The binder covers a mostly helical surface of a DUF2960 domain-containing protein from Vibrionaceae. Methionine, valine and aromatic side chains run along this face, with polar and charged residues around them and a short serine-rich loop between the helices.

Target sequence: MSRTIIYTYKNEEKTLTFSYSQYHTIHEAVAAAEGIDLRQYLKMEQQVEAVSSGSKAVRDFRDSHFRKLGFGKITLAKKENRGIGEK

The binder is a 67-residue minibinder that lays two helices and their connecting loop against this surface.

Starting binder sequence: SEFEREEGGLSPAQLRRLRIWIDLYFEFMRHIRSILRNNPGATEEKAERAIRFFLDFLREQVAAVRQ

Modelled complex:
């Protein structure tokens, strides 16, 4: 099932269609769309997880890093209604 | 300093390529302080291991850039 991300990169608002079968997080998806290699960064994220034993510290680290990469807000668009029309 | 220039320090172009990782290192260090304060599972030993891992990674990136 595909989902749509709405995000800002270097002050330009963009959308991206992705699937959770391809990417674990929306951050990984938008990084790939902008040609950013996260392989080495993800090793550092794992170190944050190892120290903190928690997800909040990891999310805070990720948000901070993505802001420095030039990303603004990264959000999921509302799910599309499937097979039900409204007027 | 002039001494650092004579020792063959990194060029501006080399530093530009490493900036992402250097900035990430300083960000990581800021987060370590908060993590140790706010996470019951965090210990100085875990933080030291993570810092060493990061510093070894930076050393590898410097070597790669100079190649």
């Amino acid at each position: 099932m595909s989902r749509t991300i709405i995000y800002t990169y270097k002050n330009e608002e963009k959308t991206l269609t992705f699937s959770y079968s391809q990417y674990h997080t929306i951050h990984e998806a938008v990084a790939a769309a902008e040609g950013i290699d996260l392989r080495q960064y993800l090793k550092m994220e794992q170190q944050v997880e190892a120290v903190s034993s928690g997800s909040k510290a990891v999310r805070d680290f990720r948000d901070s890093h993505f802001r420095k990469l030039g990303f603004g807000k990264i959000t999921l668009a509302k799910k599309e209604n499937r097979g039900i029309g409204e007027k | 300093s002039e001494f650092e220039r004579e020792e063959g320090g990194l060029s501006p172009a080399q530093l530009r390529r490493l900036r992402i990782w250097i900035d990430l290192y300083f960000e990581f260090m800021r987060h370590i302080r908060s993590i140790l304060r706010n996470n019951p599972g965090a210990t100085e030993e875990k933080a030291e291991r993570a810092i060493r891992f990061f510093l070894d990674f930076l050393r590898e990136q410097v070597a790669a850039v100079r190649q």

Every structure and binding outcome here is a computational prediction, and none has been measured. Each mutant is made from the incumbent, the best design so far, and compared with it. All substitutions are in the binder.

## Mutant 1: N39→D

With N39→D in place, predicted binding is much stronger than for the starting design. In the binder's loop, N39 only grazes target S52. Aspartate settles against target S52 and S53 and hydrogen bonds to the backbone and side chain of S53. A carboxylate is a good acceptor for backbone amides and serine hydroxyls, which probably explains the gain. Elsewhere, binder F28 picks up target M44, while binder A42 leaves target V51. This mutant becomes the incumbent.

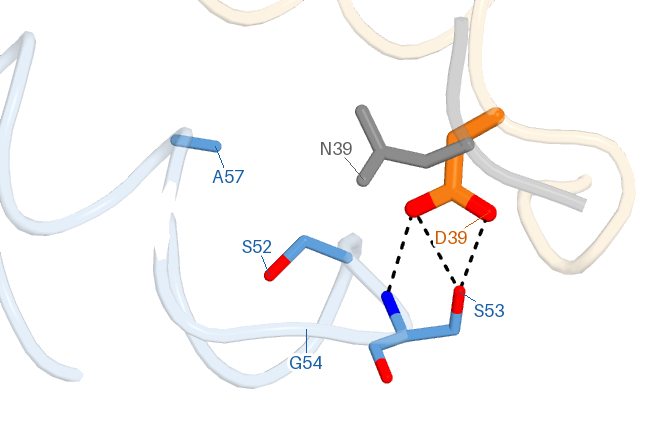
N39→D beside target S52, S53, G54 and A57, with the old side chain in gray, the new one in orange and target residues in blue. The close-ups each come from a single predicted structure, whose polar contacts are dashed; a bond that most other predictions lack is treated as absent in the text.

## Mutant 2: L24→K

If the binder undergoes L24→K, the complex is expected to form far less readily. L24, on the first helix, sits among target Y41, M44, F61 and H65. The lysine mutant cannot be placed reliably on the target, but burying a charge in such a hydrophobic site is the likely cost. Leucine stays.

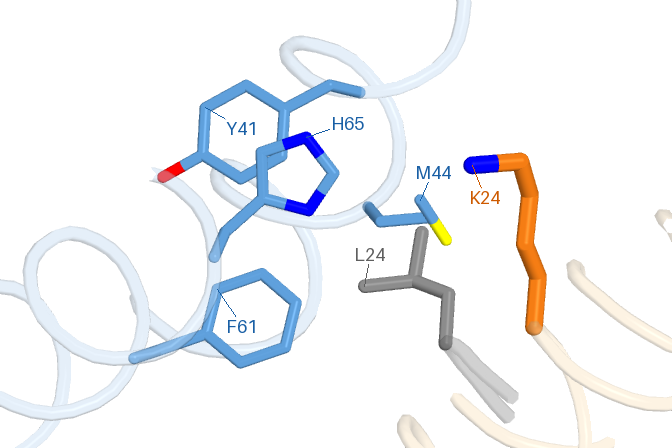
L24→K with target Y41, M44, F61 and H65.

## Mutant 3: I35→Q

The computed effect of I35→Q is strongly unfavorable. I35, late in the first helix, rests on target V51, S52 and A57. Glutamine keeps those neighbors and adds hydrogen bonds to target S52 and the V48 backbone. Meanwhile, binder D39 gains a bond to target S52 but loses its packing and side-chain bond with S53. The new bonds may not repay the cost of desolvating an amide and disturbing the loop. The incumbent stands.

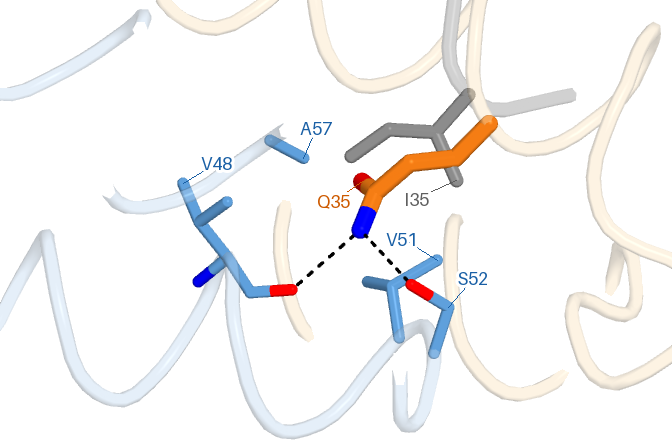
I35→Q with target V48, V51, S52 and A57.

## Mutant 4: W21→K and D39→Q

For W21→K with D39→Q, predicted binding worsens sharply. In the incumbent, W21 of the first helix lies against target Q40, and D39 holds target S53. The mutant has no dependable bound structure. Losing either the broad aromatic surface or the short carboxylate could be responsible, and neither substitution is kept.

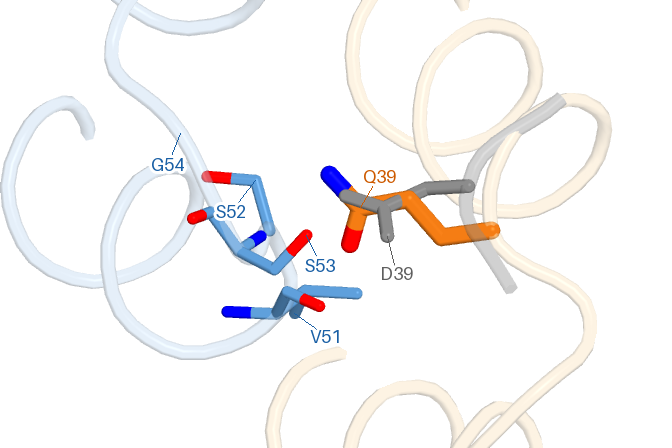
D39→Q, laid onto the earlier design's pose, with target V51, S52, S53 and G54.

## Mutant 5: E27→D and A47→K

With E27→D and A47→K in place, modelled binding is much weaker than the incumbent's. E27, on the first helix, touches target F61, hydrogen bonds to S64 and forms a salt bridge with K68. A47, on the second, just brushes target V51. The mutant's placement is uncertain, so it is only a guess that aspartate falls short of its partners or that lysine crowds the valine. Both are dropped.

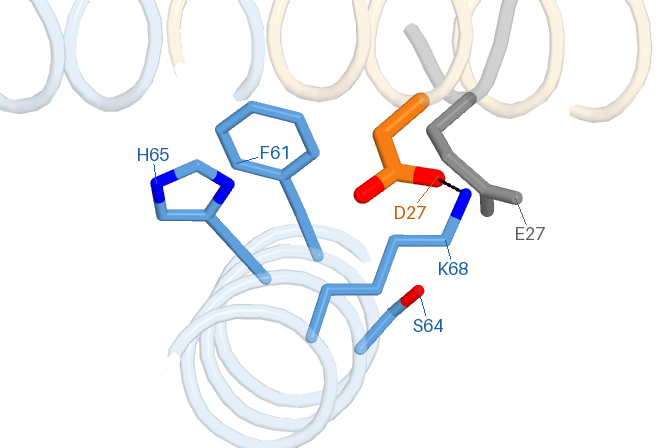
E27→D with target F61, S64, H65 and K68.

## Mutant 6: I35→A and D39→G

If the binder takes I35→A and D39→G, the complex is predicted to form less readily. Alanine still reaches target V51 but not S52 or A57, and glycine makes no lasting contact with the serine loop. Binder I20 and D23 gain contacts around target K68, while binder F28 loses target M44 and binder K46 loses target V51. Either truncation could account for the decline, and the incumbent is unchanged.

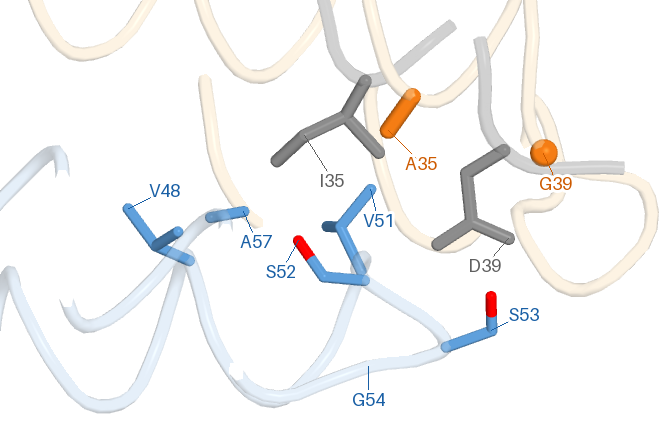
I35→A and D39→G with target V48, V51, S52, S53, G54 and A57.

## Mutant 7: L24→H

L24→H has a strongly unfavorable effect on predicted binding. Histidine retains target H65 but gives up Y41, M44 and F61, and binder F53 and F57 also come away from target M44. A flat, polar ring seems unable to fill this site as leucine does, with consequences that reach the second helix. L24 is retained.

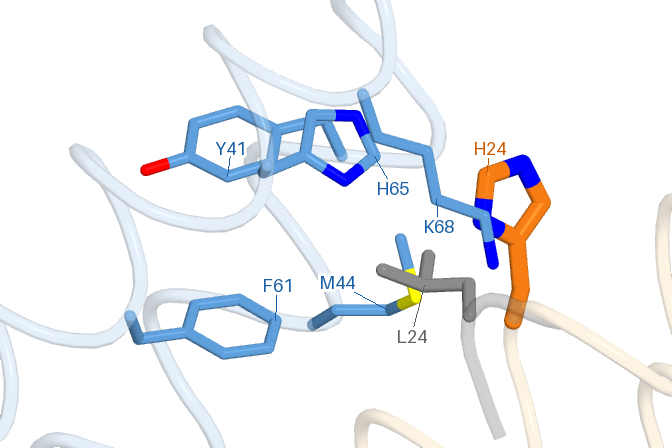
L24→H with target Y41, M44, F61, H65 and K68.

## Mutant 8: F28→W and D39→E

When F28→W comes with D39→E, computed binding falls steeply. F28 lies in the middle of the interface, reaching from the first helix to target M44, Q47, V48 and F61. No trustworthy arrangement emerges for the mutant. Tryptophan may be too bulky there, or glutamate may carry its charge too far to meet target S53. Neither goes forward.

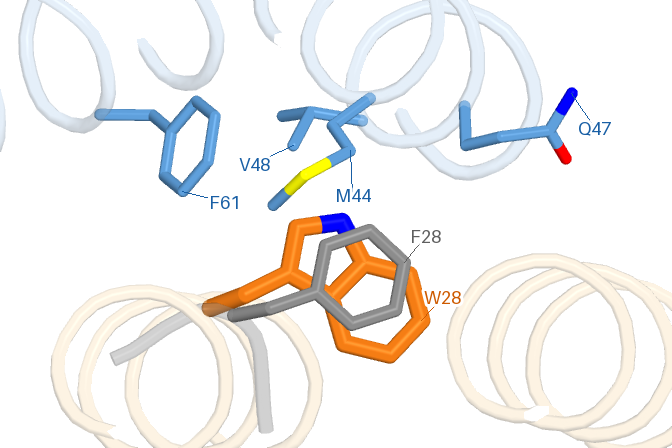
F28→W with target M44, Q47, V48 and F61.

## Mutant 9: F28→L and A50→D

With F28→L and A50→D, binding is expected to be much weaker than for the incumbent. Leucine removes the aromatic ring beside target F61, and aspartate puts a charge on the second helix where alanine sits at the fringe of target Q47 and V51. Either could hurt, but the mutant complex is too uncertain to show how. The incumbent stays.

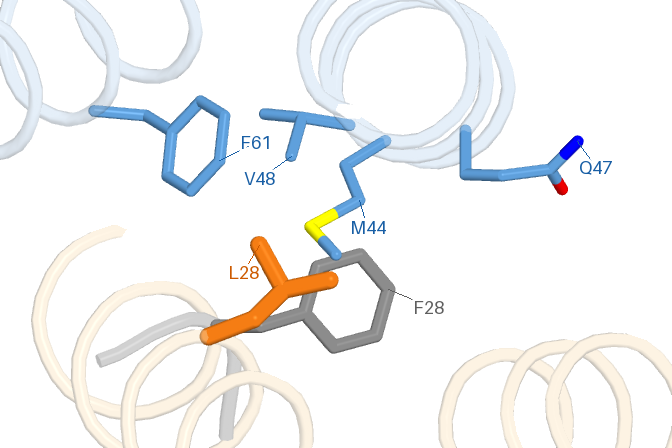
F28→L with target M44, Q47, V48 and F61.

## Mutant 10: K46→R and F54→M

After K46→R and F54→M, the complex is predicted to form far less readily. Both are on the second helix. K46 leans on target V51, whereas arginine only skims target A50 and V51. Methionine keeps the contact F54 made with target M44 and adds Q47, yet binder F53 loses target K43 and M44, and binder D39 no longer nestles against target S53. Disturbed neighboring packing may be the cost, though it cannot be assigned to either substitution. Both are set aside.

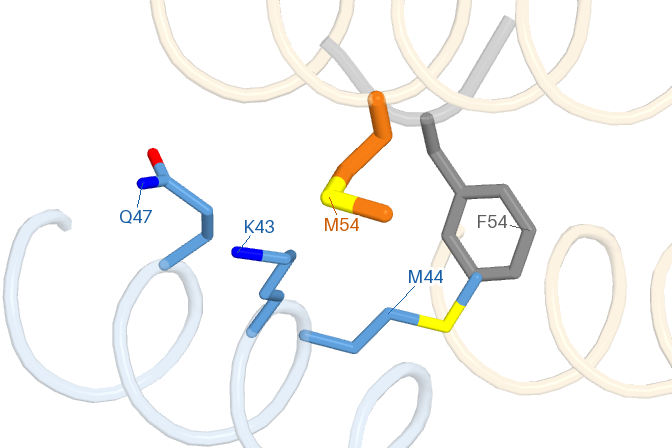
F54→M with target K43, M44 and Q47.

## Mutant 11: H31→I

The modelled effect of H31→I is favorable. Histidine, on the first helix, contacts target D60 and F61, while isoleucine here contacts only F61. Binder I20 gains target H65, and binder F28 loses target M44. The contacts alone do not explain the improvement, but a nonpolar side chain is plausibly easier to bury against phenylalanine. This mutant is the new incumbent.

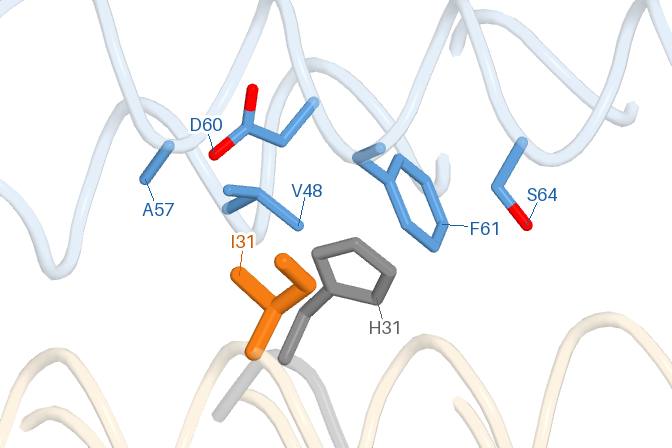
H31→I with target V48, A57, D60, F61 and S64.

## Mutant 12: E27→I and I35→L

For E27→I together with I35→L, predicted binding improves. The partners do not change: position 27 meets target F61 and S64, and position 35 meets target V51, S52 and A57. In this incumbent E27 lacks its earlier hydrogen bond and salt bridge, so isoleucine may offer a better surface for F61 at little cost. Leucine may also fit its site more comfortably. The effects cannot be separated, and both substitutions are carried forward.

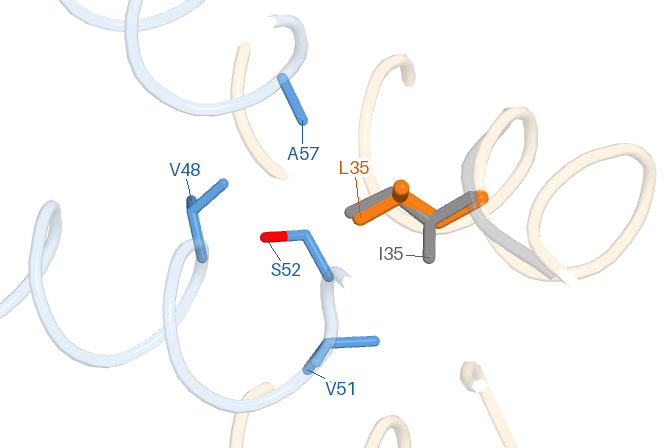
I35→L with target V48, V51, S52 and A57.

## Mutant 13: I20→W and L35→K

With I20→W and L35→K in place, computed binding is much weaker than the incumbent's. At position 20, on the first helix, tryptophan keeps target L69 but trades H65 for K68. Lysine at 35 loses target V51 and scarcely reaches S52 and A57, while binder D39 loses its packing against target S53. A cost for polarity at 35 would agree with I35→Q, although the tryptophan may contribute. Neither is adopted.

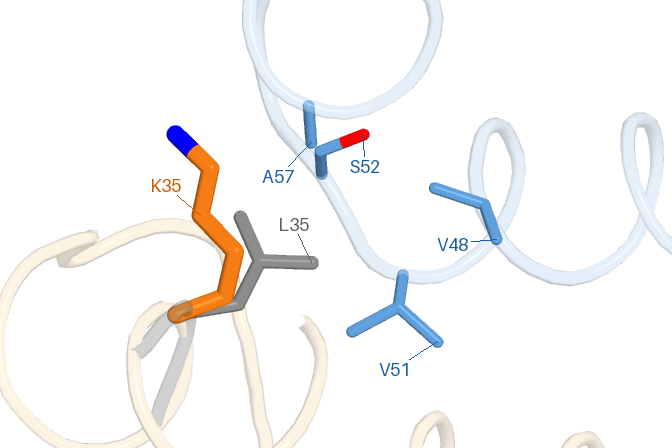
L35→K with target V48, V51, S52 and A57.

## Mutant 14: L24→I

If the binder undergoes L24→I, the complex is expected to form much less readily. Isoleucine holds target F61 and H65 but misses Y41 and M44, and binder I20 lifts off target H65 and L69. New contacts from binder I27 to target K68 and binder A50 to target Q47 do not compensate. Since the side chains are isomers, this site appears to select for shape as well as hydrophobicity. Leucine remains.

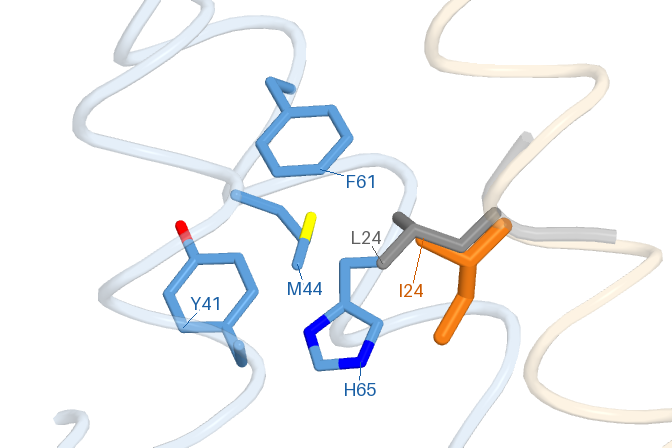
L24→I with target Y41, M44, F61 and H65.

## Mutant 15: D23→W and R49→S

The predicted effect of D23→W with R49→S is unfavorable. D23, on the first helix, forms a salt bridge with target K68. Tryptophan lies against target S64 and K68 without pairing the charge, and binder I20, L24 and I27 lose target H65, M44 and F61, respectively. Position 49, on the second helix, hardly meets target Q47 in either form. The contacts point toward position 23, though the pair does not isolate it. The incumbent holds.

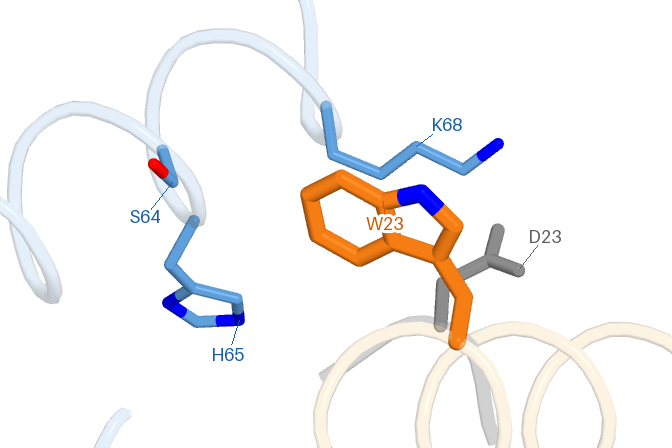
D23→W with target S64, H65 and K68.

## Mutant 16: I31→M and F53→R

When I31→M is paired with F53→R, modelled binding worsens. I31 now contacts target A57, D60 and F61, and methionine does the same. F53 spans target K43, M44 and Q47, whereas arginine keeps only Q47. Uncovering M44 and bringing a positive charge near K43 is a plausible cause, but the more flexible side chain at 31 may share in the loss. Neither is kept.

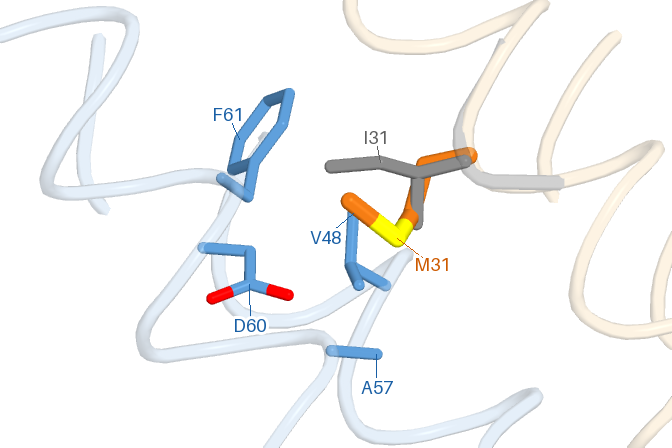
I31→M with target V48, A57, D60 and F61.

## What this target wants

The best design is mutant 12, which carries E27→I, H31→I, I35→L and N39→D. It is predicted to bind far better than the start, and its interface is modelled with confidence.

Final binder sequence: SEFEREEGGLSPAQLRRLRIWIDLYFIFMRIIRSLLRNDPGATEEKAERAIRFFLDFLREQVAAVRQ

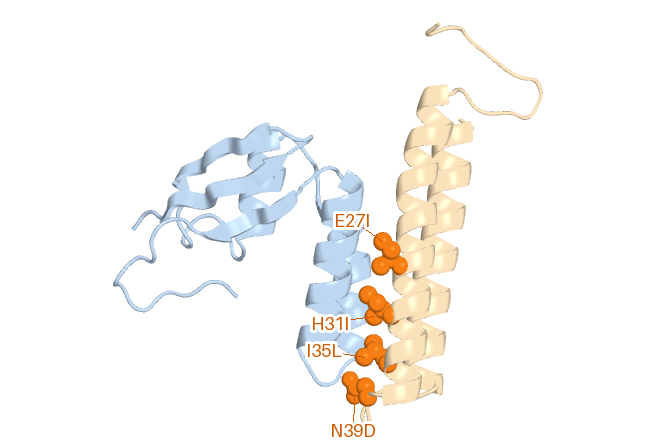
The final complex, with the target in pale blue, the binder in pale orange and side chains that differ from the start as orange spheres.

The predictions favor a hydrophobic stripe along the binder's first helix, with L24, I27, F28 and I31 gathered around target F61. Position 24 has the clearest preference, for leucine, which also reaches target Y41 and M44. Isoleucine is favored over histidine at 31, and position 35 suits leucine or isoleucine against target V51 and A57. On the second helix, F53, F54 and F57 cover target M44. Support for I27, F28, F53 and F54 comes only from contacts and paired substitutions, and F57 is untested.

At the edges, the predictions favor well-placed carboxylates: above all binder D39, hydrogen bonded to target S53, and more tentatively binder D23, paired with target K68. They disfavor charge, a polar ring or β-branching at 24, and polar side chains at 35, even one that adds hydrogen bonds. Less certainly, they argue against resizing F28, shortening residue 35 or replacing the aromatic residues over target M44.